The binder covers a patch of a Pseudomonadota head decoration protein where strands, loops and short helical stretches meet. Aromatic and aliphatic side chains make up much of this surface, alongside asparagines and arginines. All structures here are modeled, so every effect on binding is a prediction rather than a measurement.

Target sequence: MTVLTQPPGMGDVLKYELNPNFTRESVTLLAGAAYPVGAVLGRITASGKYKLATSGGTDGAQTAAAVLLYAVDATAADASALVVTRGPAIVSKAALVFDATVDDPAKTVTKHGQLTALGIIPRDTA

Starting minibinder, 87 residues: QSYYSRLAKMSNSELKQALSQAREFLRRMKRRDDKDDDDRRFRKILKEFLKALKKVLKRRLKEAGDDKDSTKWYKELIKIIEKILKD

Predicted starting complex, target first:
């Protein structure tokens, strides 16, 4: 069988949101990376730009602040992105994508807790 | 705080729509198993949303002054929210 799998889409990560006018924002992603659907993002305090949320660091992005809804290629330049930055919302745990510094289960649980504090609930069987 | 700030920027029409959506979701949850930990957490988050919405509506009610149609509208929505939060 030669059927190709489709790439991840928004419906794979965002399972429920109360009201997209409330839950979503347009933000700027920091240049230097390609960001996949489901990327867990943090906000850099000094610039207000978003990047993959890190485990550790002090620039503000060490705290998860959003989940990316559509893939964005920011390798060459800053790029606009549509994100869920607050709940009430439910996301699939399996569809979340983390920075390389989030490299063990305890760090992942920390990021889930940070999203939960925004009202974005990561769920195993979304 | 964050919920209040975003809600404070939304129009009355958008606020009423969001209230309607929260009511509908909570109605659907009454028919689901309350043992689901994710449902319990999400219900709590919906109630936090409703508390922030009530705060915005109370502020707009105070700012409406003598406009009786606006005052009646805000009081009606606040009453709906208070009933939901009591349950």
């Amino acid at each position: 069988m030669t059927v190709l799998t489709q790439p991840p889409g928004m419906g794979d990560v965002l399972k429920y949101e109360l009201n997209p006018n409330f839950t979503r924002e347009s933000v700027t992603l920091l240049a230097g990376a390609a960001y996949p659907v489901g990327a867990v993002l943090g906000r850099i305090t000094a610039s207000g730009k978003y990047k993959l949320a890190t485990s550790g660091g002090t620039d503000g992005a060490q705290t998860a602040a959003a989940v990316l809804l559509y893939a964005v290629d920011a390798t060459a330049a800053d790029a606009s992105a549509l994100v869920v930055t607050r709940g009430p919302a439910i996301v699939s745990k399996a569809a979340l994508v983390f920075d390389a510094t989030v490299d063990d289960p305890a760090k992942t649980v920390t990021k889930h807790g940070q999203l939960t504090a925004l009202g974005i609930i990561p769920r195993d069987t979304a | 705080q964050s919920y209040y700030s975003r809600l404070a920027k939304m129009s009355n029409s958008e606020l009423k729509q969001a209230l309607s959506q929260a009511r509908e979701f909570l109605r659907r949850m009454k028919r689901r198993d309350d043992k689901d930990d994710d449902d319990r957490r999400f219900r709590k988050i919906l109630k936090e949303f409703l508390k922030a919405l009530k705060k915005v509506l109370k502020r707009r009610l105070k700012e409406a002054g003598d406009d009786k149609d606006s005052t009646k509208w805000y009081k009606e929505l606040i009453k709906i929210i208070e009933k939901i939060l009591k349950d």

The binder's first helix lies over target F22 and R86, its second along Y16, L18 and N19, and its third across P88, I90 and I121. Each candidate is made from the template, the best design so far.

## Candidate 1: D38Y

Binder D38, in helix 3, rests against target R123. Tyrosine leaves predicted binding about the same, so the template stays. It adds contact with target I121 and a hydrogen bond to the D124 backbone, without evident benefit.

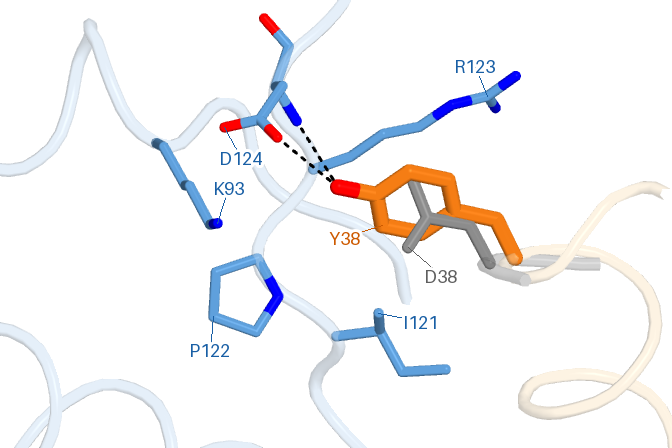
D38Y near target I121, R123 and D124, with the old side chain gray, the new one orange and target residues blue. In every panel, a dashed line is a polar contact in that particular model; the text counts only contacts that most of the models share.

## Candidate 2: L7T and Q21N

Binder L7 packs against target F22, while binder Q21 hydrogen-bonds to target N19. The candidate is predicted to bind far more weakly. The new asparagine turns to target Y16 and L18, and the threonine only grazes F22. Lost hydrophobic cover on that ring may be responsible, though neither mutation is tested alone.

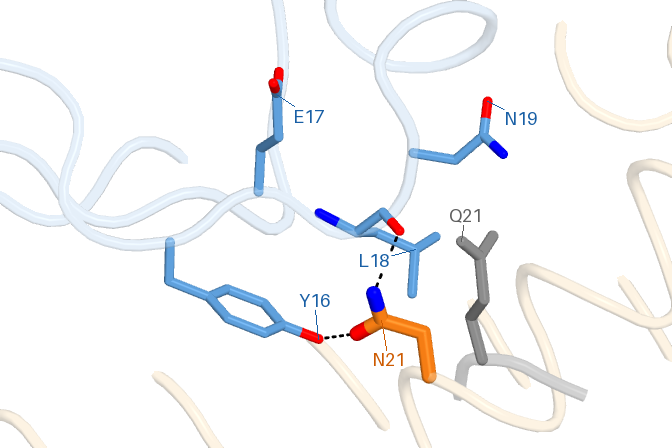
Q21N beside target Y16, L18 and N19.

## Candidate 3: Y3L and M10K

Binder Y3 and M10 both touch target F22. Y3 also meets target R86 and G87 and hydrogen-bonds to the backbone of G87 and L118. The predicted effect is strongly negative. No reliable pose emerges, so poorer packing around F22 is only a possible explanation.

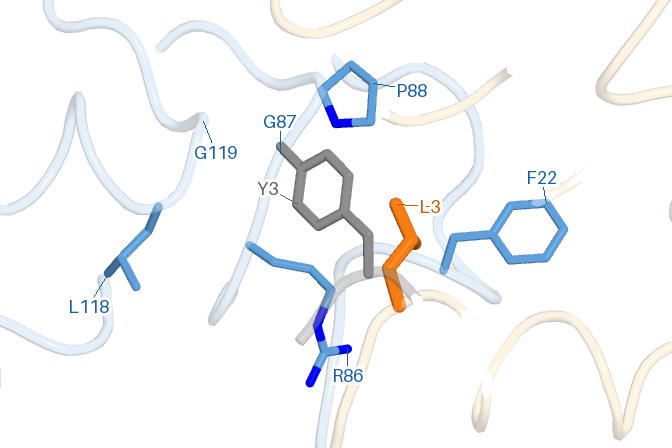
Y3L among target F22, R86, G87 and L118.

## Candidate 4: Q21Y

A ring replaces binder Q21, the hydrogen-bond partner of target N19. This candidate is much less likely to bind, by the model. Its placement is uncertain, but tyrosine may be too bulky for this spot on helix 2.

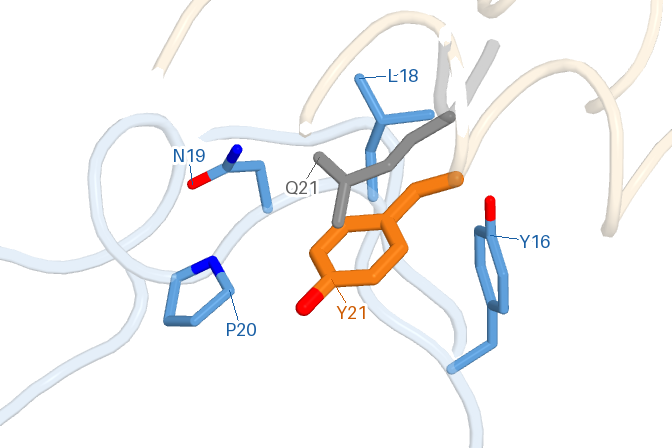
Q21Y near target Y16, L18, N19 and P20.

## Candidate 5: F25L and F42K

Binder F25 and F42 share target Y16, and F42 also covers P88, A89 and I90. The pair comes out far behind in the prediction, with no dependable pose. A likely cause is the cost of burying lysine's charge against a largely nonpolar surface.

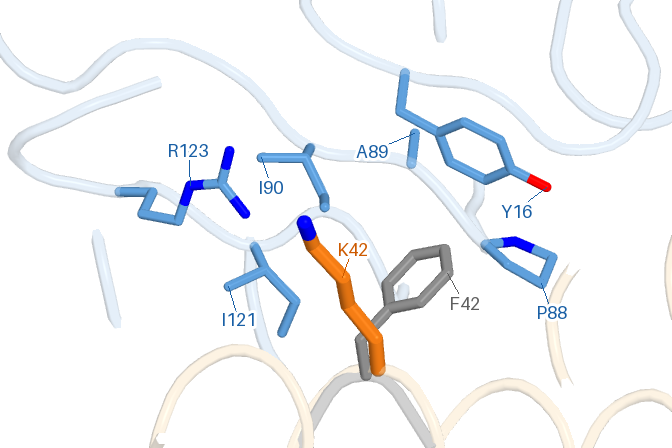
F42K laid onto the template's pose, near target Y16, P88 and I90.

## Candidate 6: M10L and I45W

Binder M10 reaches target F22 from a loop, and I45 in helix 3 sits on target P88, G119 and I121. These mutations are predicted to impair binding severely. The binder cannot be placed with confidence. Tryptophan may overfill the isoleucine's space, although M10L could contribute.

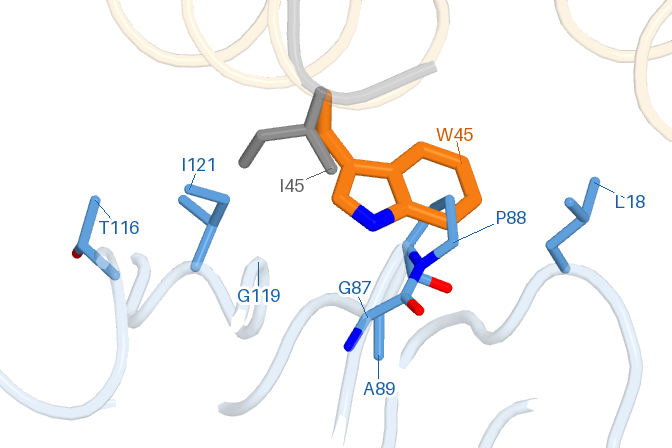
I45W laid onto the template's pose, near target P88, G119 and I121.

## Candidate 7: R6D and L46V

Binder R6 hydrogen-bonds to the target N21 backbone and lies against F22 and the like-charged R86. Binder L46 touches target L18 and P88. The candidate is predicted to bind more weakly. Aspartate forms a salt bridge with R86 but loses the backbone bond and approaches the target's acidic E25, while valine no longer reaches L18. These costs may outweigh the new bridge.

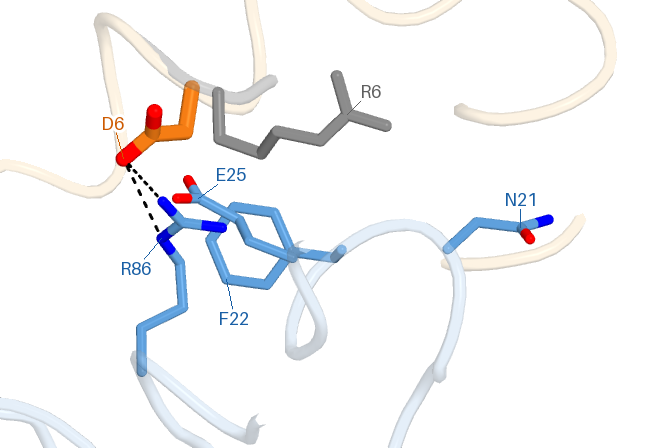
R6D among target N21, F22, E25 and R86.

## Candidate 8: A18N

Binder A18, in helix 2, rests on target N19. The mutation is predicted to improve binding, and this candidate becomes the template. Asparagine keeps that contact and hydrogen-bonds to target N21, which binder M10 and Q17 now engage too. This small network plausibly more than repays two lost contacts, binder Q21 with target N19 and binder A22 with target L18.

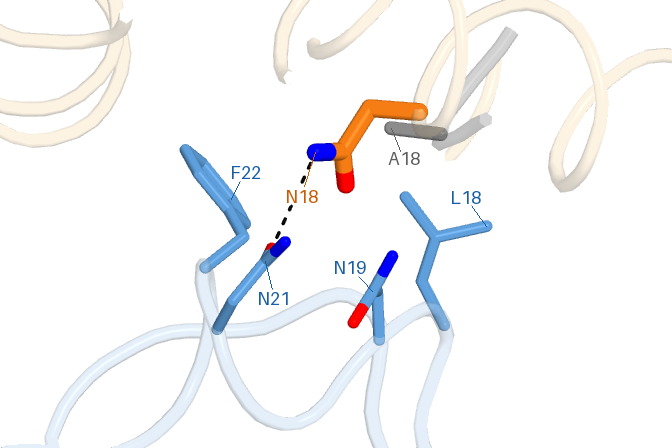
A18N beside target L18, N19, N21 and F22.

## Candidate 9: E24R

Binder E24, in helix 2, has no lasting contact with the target. Reversing its charge leaves the prediction essentially level, and the mutation is dropped. Arginine finds no steady partner either, and a new salt bridge between binder D38 and target R123 brings no net gain.

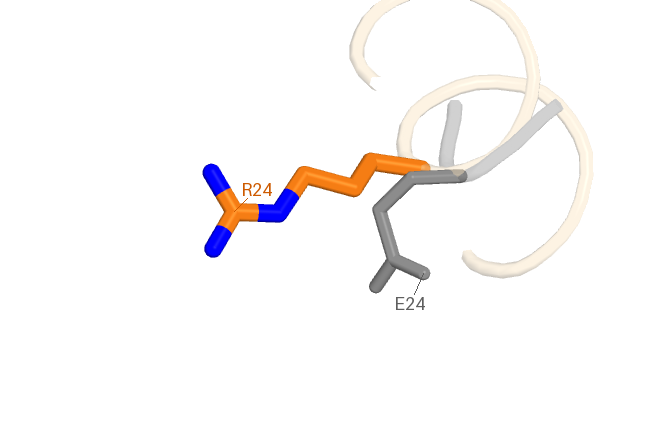
E24R, with no target residue close enough to draw.

## Candidate 10: R6N and F42V

Binder R6 contacts target N21, F22 and R86, while binder F42 spans target Y16, P88, A89, I90 and now I121. The predicted effect is negative. Asparagine trades the N21 backbone bond for a bond to R86, valine retains only I90 and I121, and helix 2 loses its hydrogen bonds to target N21. Either thinner packing or the disrupted network could explain the decline.

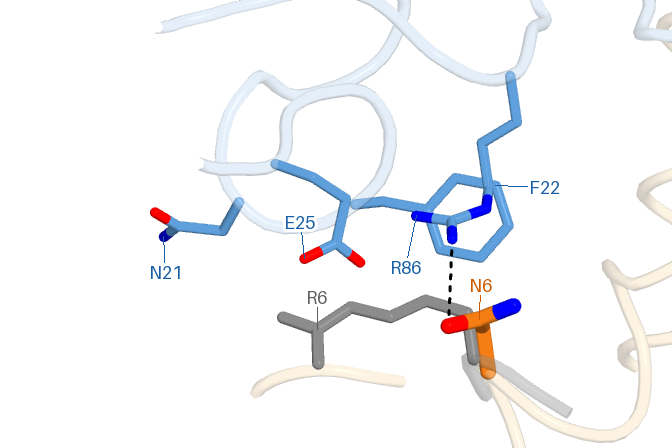
R6N near target N21, F22, E25 and R86.

## Candidate 11: Y3F and E48R

Binder Y3 lies on target F22, R86 and G87 and hydrogen-bonds to the L118 backbone, whereas binder E48 has no steady target partner. The candidate comes out ahead in the prediction, and both mutations enter the template. Phenylalanine preserves the packing without the hydroxyl, and arginine reaches from helix 3 to hydrogen-bond with the target A117 backbone. That bond may help, but the two contributions cannot be separated.

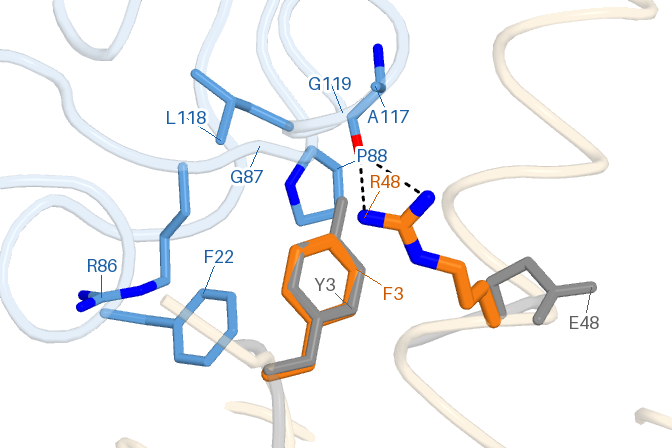
Y3F and E48R with target F22, R86, G87, A117 and L118.

## Candidate 12: N18I and I45W

Binder N18 touches target N19 and hydrogen-bonds to N21, and binder I45 fits against target P88, G119 and I121. This pair is predicted to bind much more weakly. Isoleucine cannot make the N21 bond, and the pose shifts, with tryptophan meeting target G87 and L118 and leaving I121. Both candidates carrying I45W fare badly, suggesting a size limit, though neither isolates it.

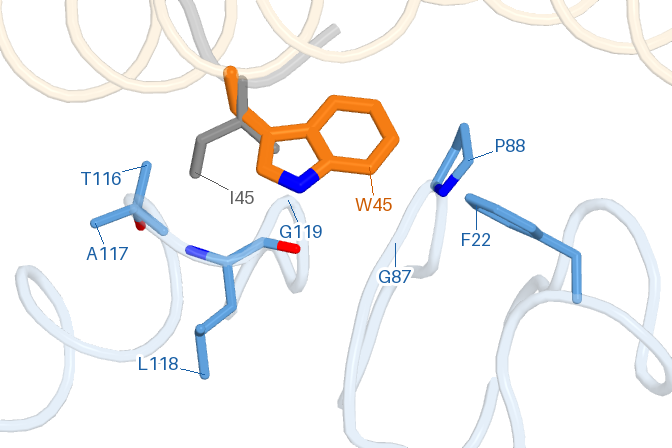
I45W near target G87, P88, L118 and G119, with the old binder laid onto the new pose.

## Candidate 13: R6K

Binder R6 still bonds to the target N21 backbone and leans on F22 and R86. With lysine, predicted binding hardly moves, so arginine stays. Lysine keeps the packing and forms a salt bridge with target E25, perhaps offsetting the lost backbone bond.

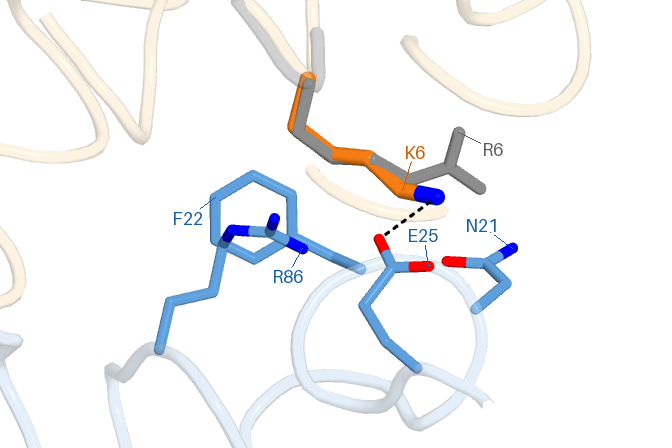
R6K among target N21, F22, E25 and R86.

## Candidate 14: Q1D and S70D

Neither Q1, at the binder's N-terminus, nor S70, in helix 4, consistently touches the target. The predicted effect is about neutral, and the template is unchanged. Both aspartates also stay off the interface, which probably explains the result.

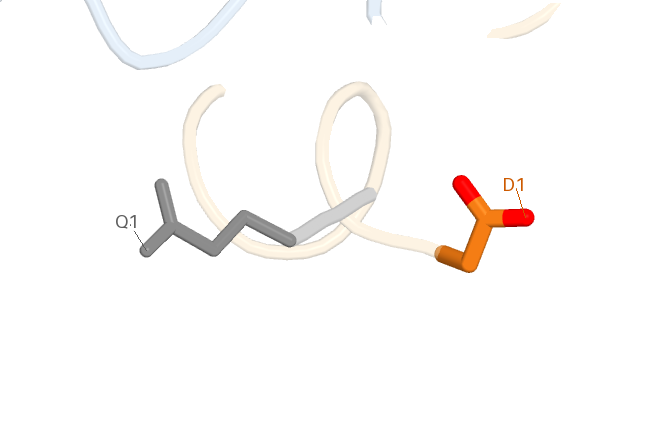
Q1D, with the old binder laid onto the new pose and no target residue near enough to draw.

## Candidate 15: F25L

Binder F25 leans on target Y16. Leucine comes out roughly even in the prediction and is not carried forward. It still touches Y16, so a ring seems unnecessary here. This also points to F42K as the main liability in candidate 5, although the template has since changed.

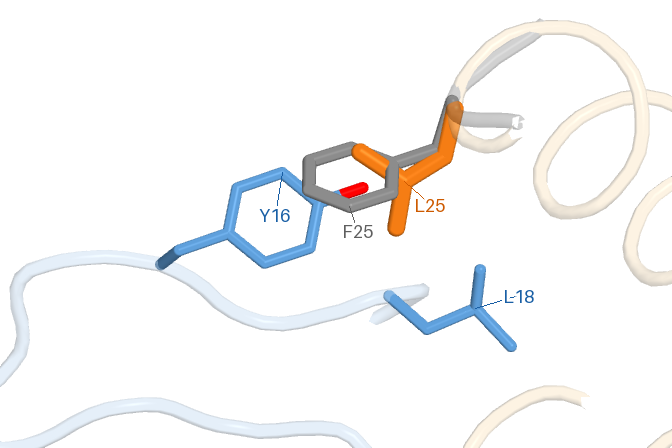
F25L beside target Y16 and L18.

## Candidate 16: R6W and E14M

Binder R6 engages target N21, F22 and R86, while binder E14 only brushes N21. By the model, the candidate is far less likely to bind. Tryptophan lies against target F22, E25 and R86, and methionine against N21, but binder positions 6 and 18 lose their hydrogen bonds to N21. Nonpolar contact may be a poor substitute around this polar residue.

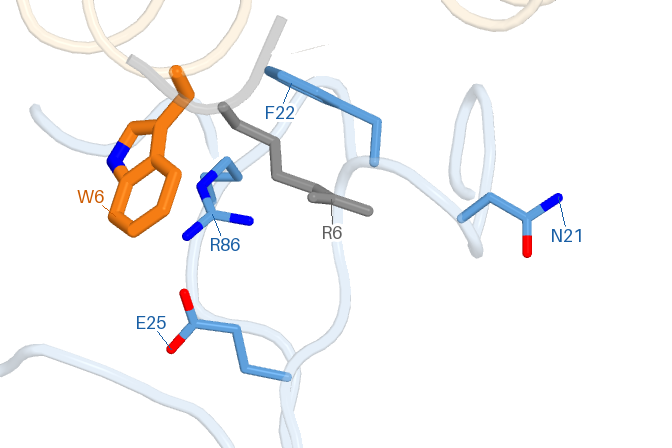
R6W near target N21, F22, E25 and R86.

## Candidate 17: F25K and F42M

Binder F25 touches target Y16, and binder F42 covers target Y16, P88, A89, I90 and I121. The candidate is predicted to bind more tightly and becomes the template. Both new side chains keep those partners, and binder Q17 gains a hydrogen bond to target N19. Flexible methionine may fit more closely, and lysine's carbon chain can lie along Y16, but the contacts do not clearly explain the gain or assign it to either mutation.

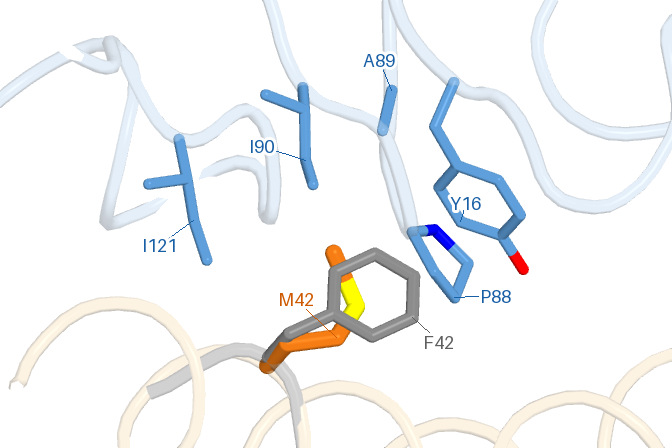
F42M against target Y16, P88, A89, I90 and I121.

## The resulting design

Candidate 17 is the best overall. It carries Y3F, A18N, F25K, F42M and E48R, has a confidently modeled interface, and is predicted to bind far more tightly than the starting design.

Final sequence: QSFYSRLAKMSNSELKQNLSQAREKLRRMKRRDDKDDDDRRMRKILKRFLKALKKVLKRRLKEAGDDKDSTKWYKELIKIIEKILKD

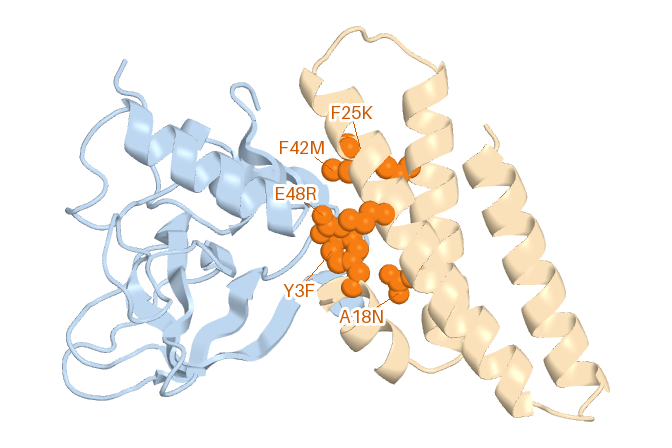
The final complex, with the target pale blue, the binder pale orange and side chains that differ from the start as orange spheres.

## What the target wants

The predictions favor hydrophobic cover over target F22 and the surface around P88, I90 and I121. Binder F3, L7, M10 and F49 surround F22, while M42, I45, L46 and F49 gather on P88. Position 42 appears to need a sizable nonpolar side chain, whereas position 25 accepts phenylalanine, leucine or lysine against target Y16.

Around this core, the predictions favor hydrogen bonds: amides at binder positions 17 and 18 for target N19 and N21, and arginine at 48 for the target A117 backbone. Binder position 6 does best with a long, positive side chain, despite the nearby target R86.

They disfavor tyrosine at binder position 21. Paired mutations also argue, less directly, against tryptophan at 6 or 45, lysine or valine at 42, and smaller side chains at 3, 7 or 46. Charge changes that stay off the interface make little predicted difference.